# Tuning a minibinder against a Helicobacter methyltransferase

The surface covered by this binder was a largely hydrophobic stretch of strands and short helices, with charged side chains around it, on a class I SAM-dependent methyltransferase from Helicobacter. The starting minibinder, 94 residues long, met it mainly through its third and fourth helices.

Target sequence, possibly one domain of the protein: DFLQIRGGGGDMLFIDSSHLCRPFGDVNRELFEILPSLKKGVIVHFHDIIYPFEYPKVWTLEQRRAYNEAYILRAFLQYNKDFEILFWGSFLCNRSKIKDYGLFGGGSIYLRKKG

Starting binder: SLRRLFRRFIRRLRRRGVSERLLDIFRRAYRETRRASSIDEQLRVQDEYLDLLEREARESGISEERFRRIIKAYLRLFKRHLFIFIQYGPPPPD

This is the structural model for those sequences.
């Protein structure tokens, strides 16, 4: 699903894509057309971006999911000063060694457009 | 604002007897995370300070259970800040 909230209260873009960057696909449009055009302050949510920008082997080998969005998002963000992480639950759960699904949630990453 | 939430968190810990040494590490963690210029730096800084906080808490004799509660409270600030963004929009720049 793709949801954009405009205006003063909580501008947020929710991205739940195909997770596969393909020619003429949604991941290309999201990363290289939509994200660069966002106004400063917009919050961007990506579904199923799990620390450390990798997919579980079960998803790839047994369930035959050919996802690559996380790798491309990582590359997009690597030298990009226009975005910051507001909250990345899987990272915080992993590195804090605290298991609390209510606090950390699932595989969501929240970004903020800075510039 | 996140700064206001963080100051309240620090005051609460001080009232509960947390050493100034540990509080200073939280202050540095907050400041350095906010200063980070890239996503990779943000993650590295947070990871390094989580390790430092754990070591200092252990050296200060804080139980593992108490430390977990303190770290949960710290991390909850960022999630609460996120909800404020979603509900009310970002705060004005500087």
């Amino acid at each position: 699903d793709f949801l954009q909230i405009r205006g003063g209260g909580g501008d947020m873009l929710f991205i739940d894509s195909s997770h596969l960057c393909r020619p003429f696909g949604d991941v290309n449009r999201e990363l290289f057309e939509i994200l660069p055009s966002l106004k400063k302050g917009v919050i961007v949510h990506f579904h199923d971006i799990i620390y450390p920008f990798e997919y579980p082997k079960v998803w790839t080998l047994e369930q035959r999911r050919a996802y690559n969005e996380a790798y491309i998002l990582r590359a997009f963000l690597q030298y990009n000063k226009d975005f910051e992480i507001l909250f990345w639950g899987s990272f915080l759960c992993n590195r804090s060694k605290i298991k609390d699904y209510g606090l950390f949630g699932g595989g969501s990453i929240y970004l903020r457009k800075k510039g | 604002s996140l700064r206001r939430l963080f100051r309240r968190f620090i005051r609460r810990l001080r009232r509960r007897g947390v050493s100034e040494r540990l509080l200073d590490i939280f202050r540095r963690a907050y400041r350095e995370t906010r200063r980070a210029s890239s996503i990779d730096e943000q993650l590295r800084v947070q990871d390094e300070y989580l390790d430092l906080l754990e070591r200092e808490a252990r050296e200060s004799g804080i139980s593992e259970e108490r430390f977990r509660r303190i770290i949960k409270a710290y991390l909850r600030l960022f999630k609460r800040h996120l909800f404020i963004f979603i509900q009310y929009g970002p705060p004005p720049p500087d």

All structures and rankings here were predicted, and none was checked by experiment. A script made each mutant from the running best, against which it was then compared. Mutated positions always belong to the binder.

## Mutant 1

Changing Q to R at position 42 gave a large predicted loss. In helix 3, Q42 had rested against the target's I85 and hydrogen-bonded to its backbone. With arginine, no reliable binding arrangement emerged, perhaps because the longer, charged side chain could not reproduce that fit.

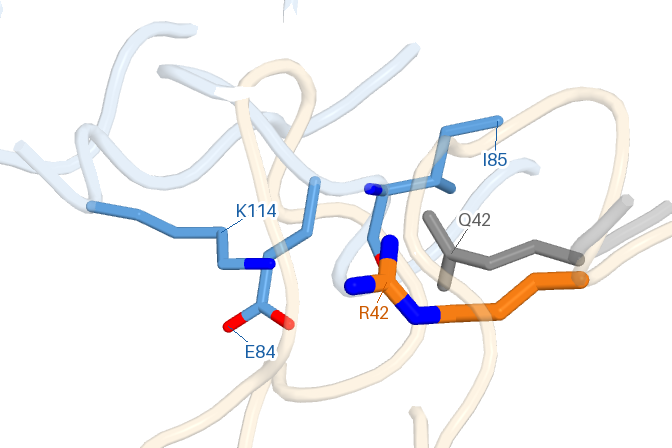
Q to R at position 42, overlaid on the earlier pose near target E84, I85 and K114, with the old side chain gray, the new one orange and target residues blue. Dashes in these pictures mark polar contacts in a single prediction; some don't hold up in repeat predictions, and the text doesn't count them.

## Mutant 2

This mutant combined D to Y at position 40, K to F at 72, L to F at 75 and R to N at 76. It ranked far worse and could not be placed with confidence. Previously, K72 had formed a salt bridge with target D100, L75 and R76 had touched target F104 and L103 respectively, and D40 had grazed target Q78. Lost charge pairing or added bulk could have been responsible.

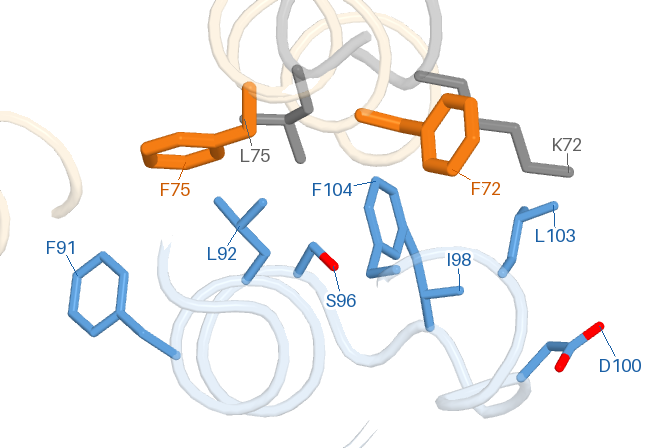
K to F at position 72 and L to F at 75, near target I98, D100, L103 and F104.

## Mutant 3

With P to S at position 93, the design probably ranked lower. The proline, in the binder's tail, had only brushed target K40, and serine found no lasting partner. Binder F78 also lost contact with target F87, for no obvious reason.

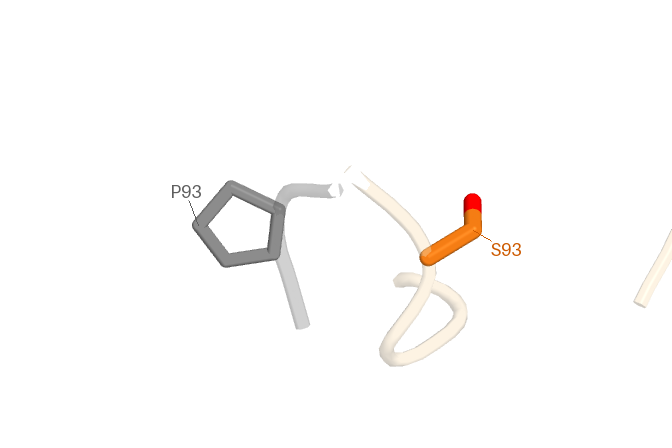
P to S at position 93, with the old binder overlaid on the new pose and no target residue near enough to draw.

## Mutant 4

L to I at position 43, Q to F at 46 and F to L at 85 together produced a large predicted loss. L43 had nestled against target I85, W88 and F91, Q46 against target F91, and F85 against target I43, L86 and R112. The mutant's placement was unreliable, suggesting that hydrophobic character alone was not enough.

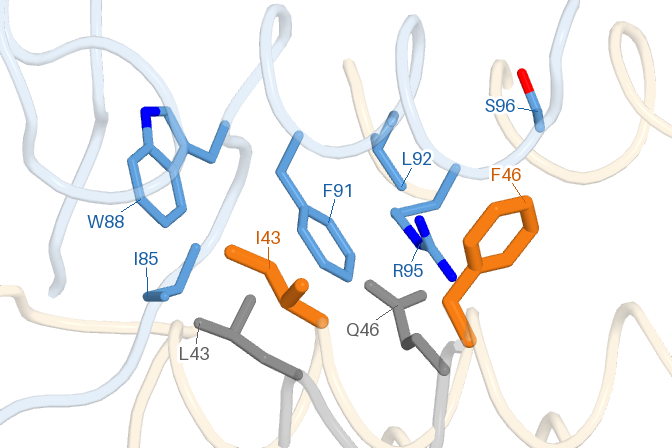
L to I at position 43 and Q to F at 46, overlaid on the earlier pose near target I85, W88 and F91.

## Mutant 5

After K to E at position 79, the design was expected to be a much weaker binder. From helix 4, K79 had lain against target F87 and L103 and hydrogen-bonded to the backbone of target G102 and L103. Glutamate cannot donate such bonds, which may explain why no dependable pose remained.

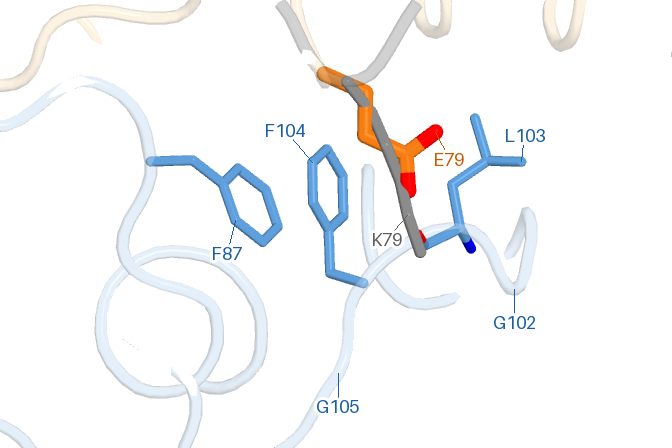
K to E at position 79, near target F87, G102 and L103.

## Mutant 6

Q to Y at position 46, K to L at 79 and G to H at 89 ranked far worse. Y46 added contact with target L92, H89 reached target R6, and L79 touched target F87, L103 and F104. However, the lysine's backbone hydrogen bonds disappeared and the binder moved. Extra nonpolar contact apparently did not compensate.

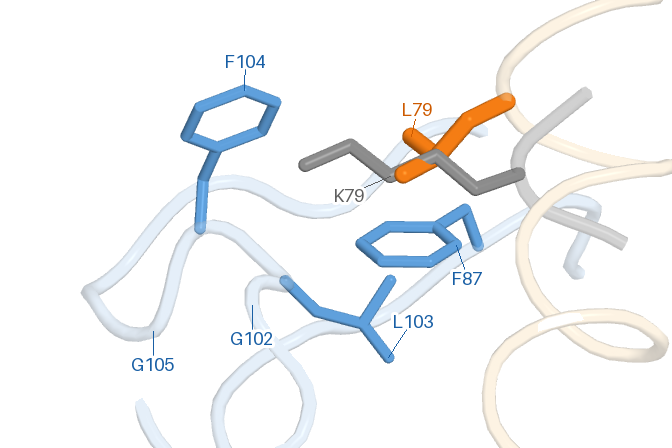
K to L at position 79, near target F87, L103 and F104.

## Mutant 7

The change from I to L at position 84 ranked worse. Neither side chain at this helix 4 position held a steady contact with the target, so the contacts offered no explanation.

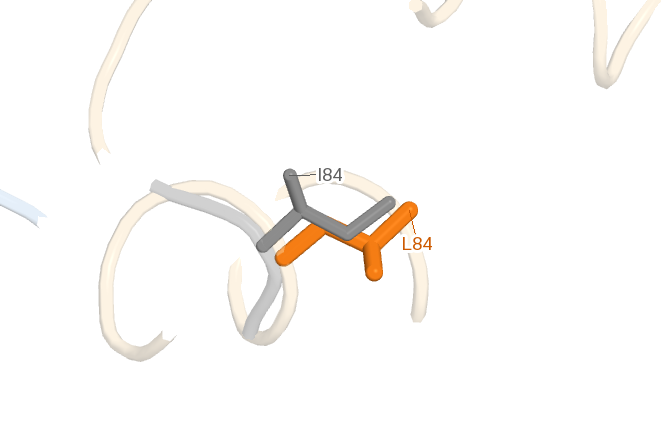
I to L at position 84, with no target residue near enough to draw.

## Mutant 8

Next came L to F at position 50, E to D at 54, R to L at 68 and L to F at 82, for a large predicted loss. F50 added target L92 and D54 formed a salt bridge with target K97, while position 68 stayed peripheral. F82 kept target L86 and Y110 but lost I43 and F87, and binder K79 lost its bond to target G102. The ring at 82 may have fitted poorly, though it was not tested alone.

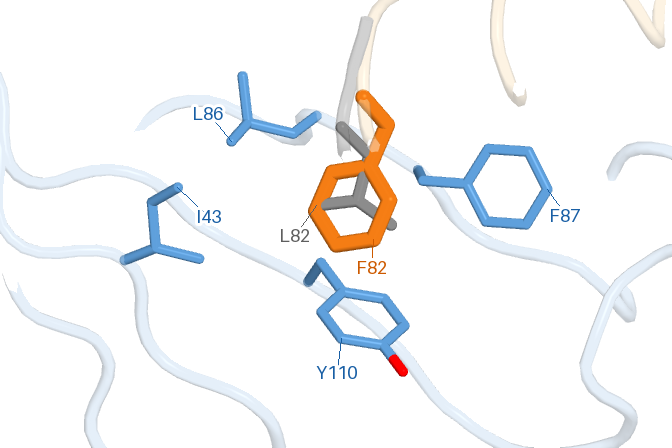
L to F at position 82, near target I43, L86, F87 and Y110.

## Mutant 9

Switching I to A at position 86 ranked far lower. Alanine still touched target M12, but the binder shifted, and its F85 left target L86 and R112 for M12. The larger isoleucine plausibly held this end of helix 4 in place.

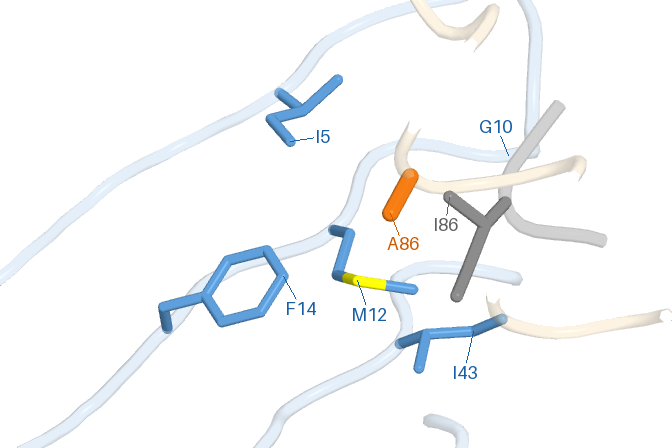
I to A at position 86, near target M12, F14 and I43.

## Mutant 10

Changing F to L at position 78 gave a predicted gain and became the running best. Leucine kept the contact with target F87, and binder I39 picked up target F83, although some contacts with target D100, G102 and L103 dropped away. The smaller side chain may have let the helices settle more comfortably.

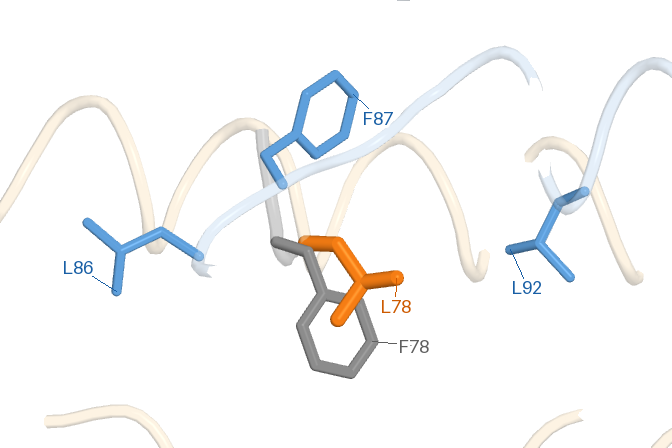
F to L at position 78, near target L86, F87 and L92.

## Mutant 11

Y to F at position 49, L to A at 75 and F to N at 85 ranked better, and all were carried forward. Position 49 had no steady target contact either way. L75 had touched target F87, L92 and F104, whereas A75 sat against L103 and F104. N85 exchanged the phenylalanine's packing for a hydrogen bond to target R112. Less bulk may have helped, but the credit could not be divided.

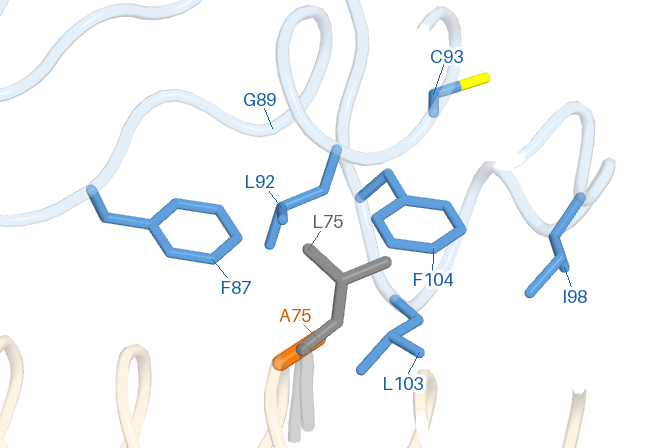
L to A at position 75, near target F87, L92, L103 and F104.

## Mutant 12

With S to Q at position 37, the ranking was essentially unchanged, and the running best kept serine. Both versions of this loop residue only skimmed target N80 and K81.

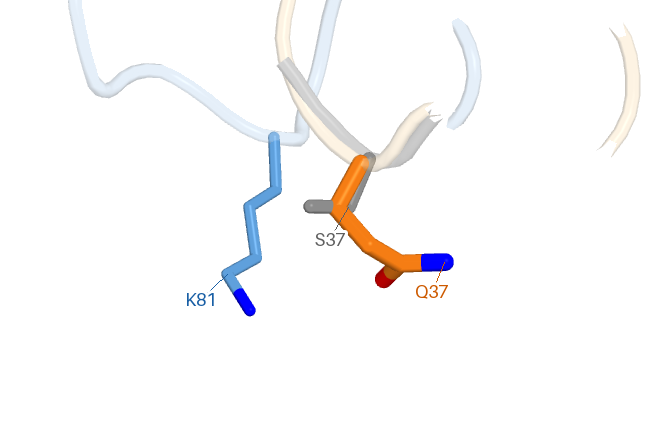
S to Q at position 37, near target K81.

## Mutant 13

Q to H at position 42, I to L at 71, L to F at 78 and K to E at 79 ranked far lower. H42 lost the backbone bond to target I85, L71 left target I98, and E79 lost the lysine's backbone bonds. F78 added target Y110, but the whole binder sat differently. The mutations at 78 and 79 had each been unfavorable in earlier single comparisons.

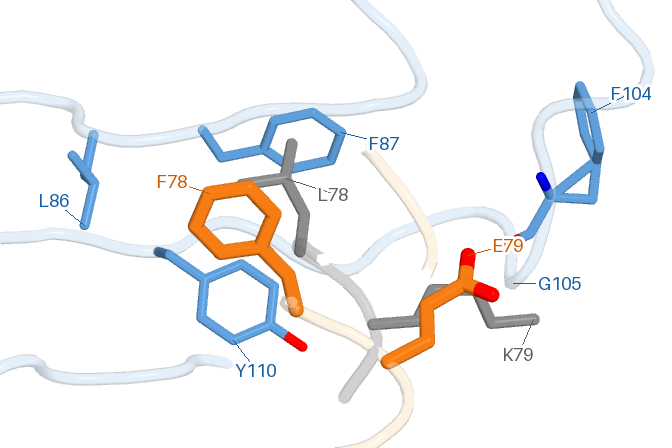
K to E at position 79 and L to F at 78 near target F87, F104 and Y110, with the old binder overlaid on the new pose.

## Mutant 14

A mutant carrying Q to M at position 42, D to N at 51 and L to I at 78 was expected to be a weaker binder. M42 still touched target I85 but without the hydrogen bond, and N51 reduced a salt bridge with target R95 to a hydrogen bond. Since I78 retained target F87, the polar changes seemed the likelier cause.

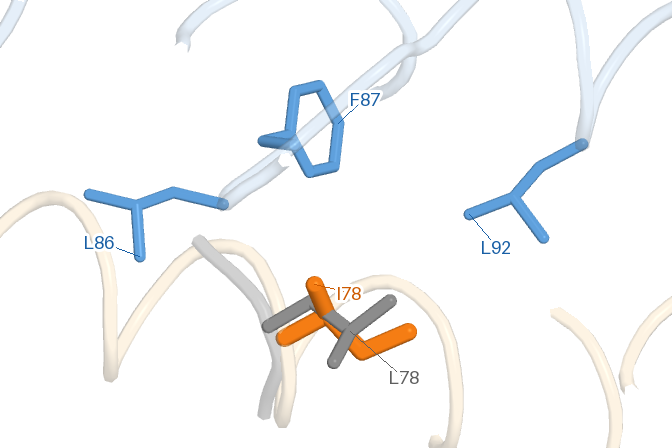
L to I at position 78, near target L86, F87 and L92.

## Mutant 15

A to V at position 36, L to V at 50 and A to K at 75 brought a large predicted loss, leaving no trustworthy pose. A36 had been marginal, but L50 had leaned on target F91 and R95, and A75 on target L103 and F104. Valine may have been too short at 50, or lysine too long and polar at 75.

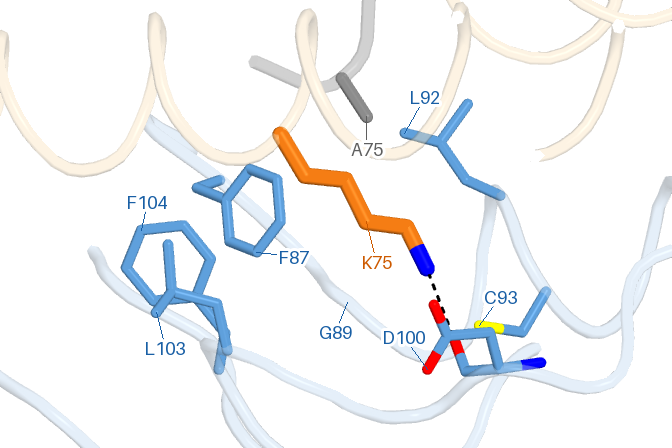
A to K at position 75, near target L92, L103 and F104.

## Mutant 16

The combination of D to N at position 47, I to D at 71, L to F at 82 and Y to D at 88 ranked far worse. N47 hydrogen-bonded to target R95 but lost the salt bridge, and D71 traded nonpolar contact with target I98 for a bond to S96. F82 added target F87, while position 88 remained marginal. Weaker anchoring around target R95 and I98 was one plausible cause.

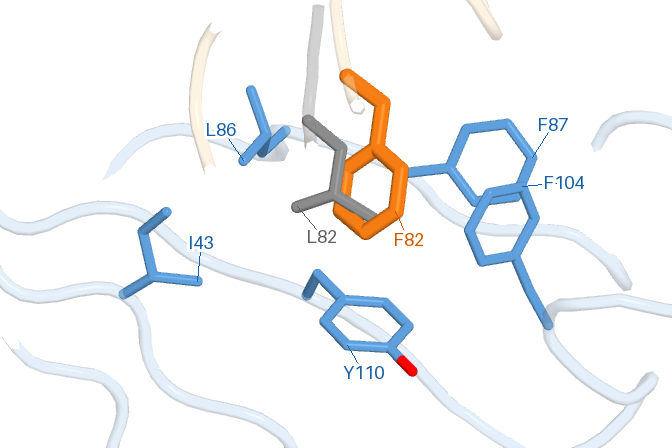
L to F at position 82, near target L86, F87 and Y110.

## Mutant 17

K to Q at position 72 ranked about level, so lysine stayed. Glutamine still touched target L103 and replaced the salt bridge to target D100 with a hydrogen bond, which apparently sufficed.

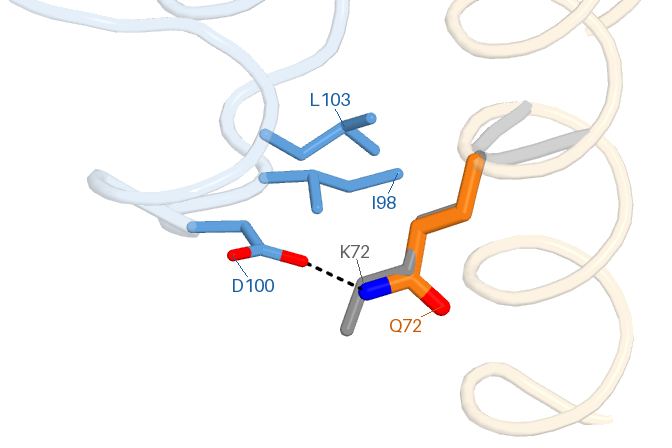
K to Q at position 72, near target I98, D100 and L103.

## Mutant 18

R to E at position 7, R to P at 68, I to L at 84 and G to S at 89 ranked higher and together became the running best. Positions 7 and 84 made no steady target contact, and P68 touched target I98 as arginine had. S89 gained a hydrogen bond to the backbone of target D11, and binder P92 reached target Q4. Better seating of the tail may have helped, though no mutant isolated this. Notably, L84 alone had ranked worse in an earlier background.

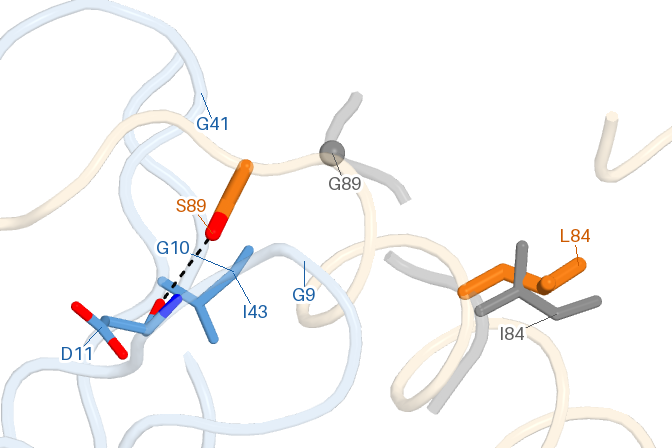
G to S at position 89 and I to L at 84, with target G10, D11 and I43.

## Mutant 19

Changing K to T at position 72 gave a predicted loss. Threonine kept target L103 but lost I98 and the salt bridge to D100. Given that glutamine had been tolerated, reaching D100 with a polar group seemed to matter more than carrying a charge.

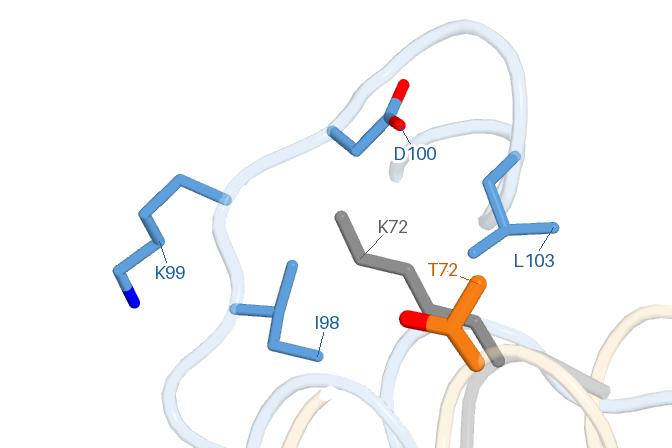
K to T at position 72, near target I98, D100 and L103.

## The final design and what the target wants

The overall best was mutant 18, which also carried the mutations from mutants 10 and 11. It ranked far better than the start, with a confidently predicted interface.

Final binder: SLRRLFERFIRRLRRRGVSERLLDIFRRAYRETRRASSIDEQLRVQDEFLDLLEREARESGISEERFPRIIKAYARLLKRHLFLNIQYSPPPPD

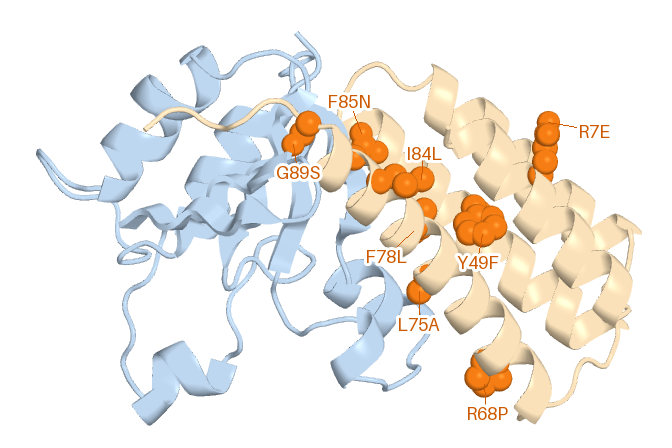
The final complex, with the target pale blue, the binder pale orange and side chains that differ from the start as orange spheres.

On binder helix 3, the predictions favored glutamine at 42 for the backbone of target I85. The best design also kept hydrophobic I39, L43 and L50 along the target patch containing I85, W88 and F91, with acidic D47 and D51 facing target R95.

On helix 4, they favored lysine at 79 for the backbone of target G102 and L103, and a long polar residue at 72 for target D100. Leucine was preferred over phenylalanine at 78, and isoleucine over alanine at 86. Support for I71, L82, a small A75, and hydrogen-bonding N85 and S89 came only from combined mutations.

The clearest things to avoid, by these predictions, were arginine at 42, glutamate at 79 and alanine at 86, with threonine at 72 a lesser liability. Added aromatic bulk at the interface repeatedly accompanied losses, even where it created new contacts.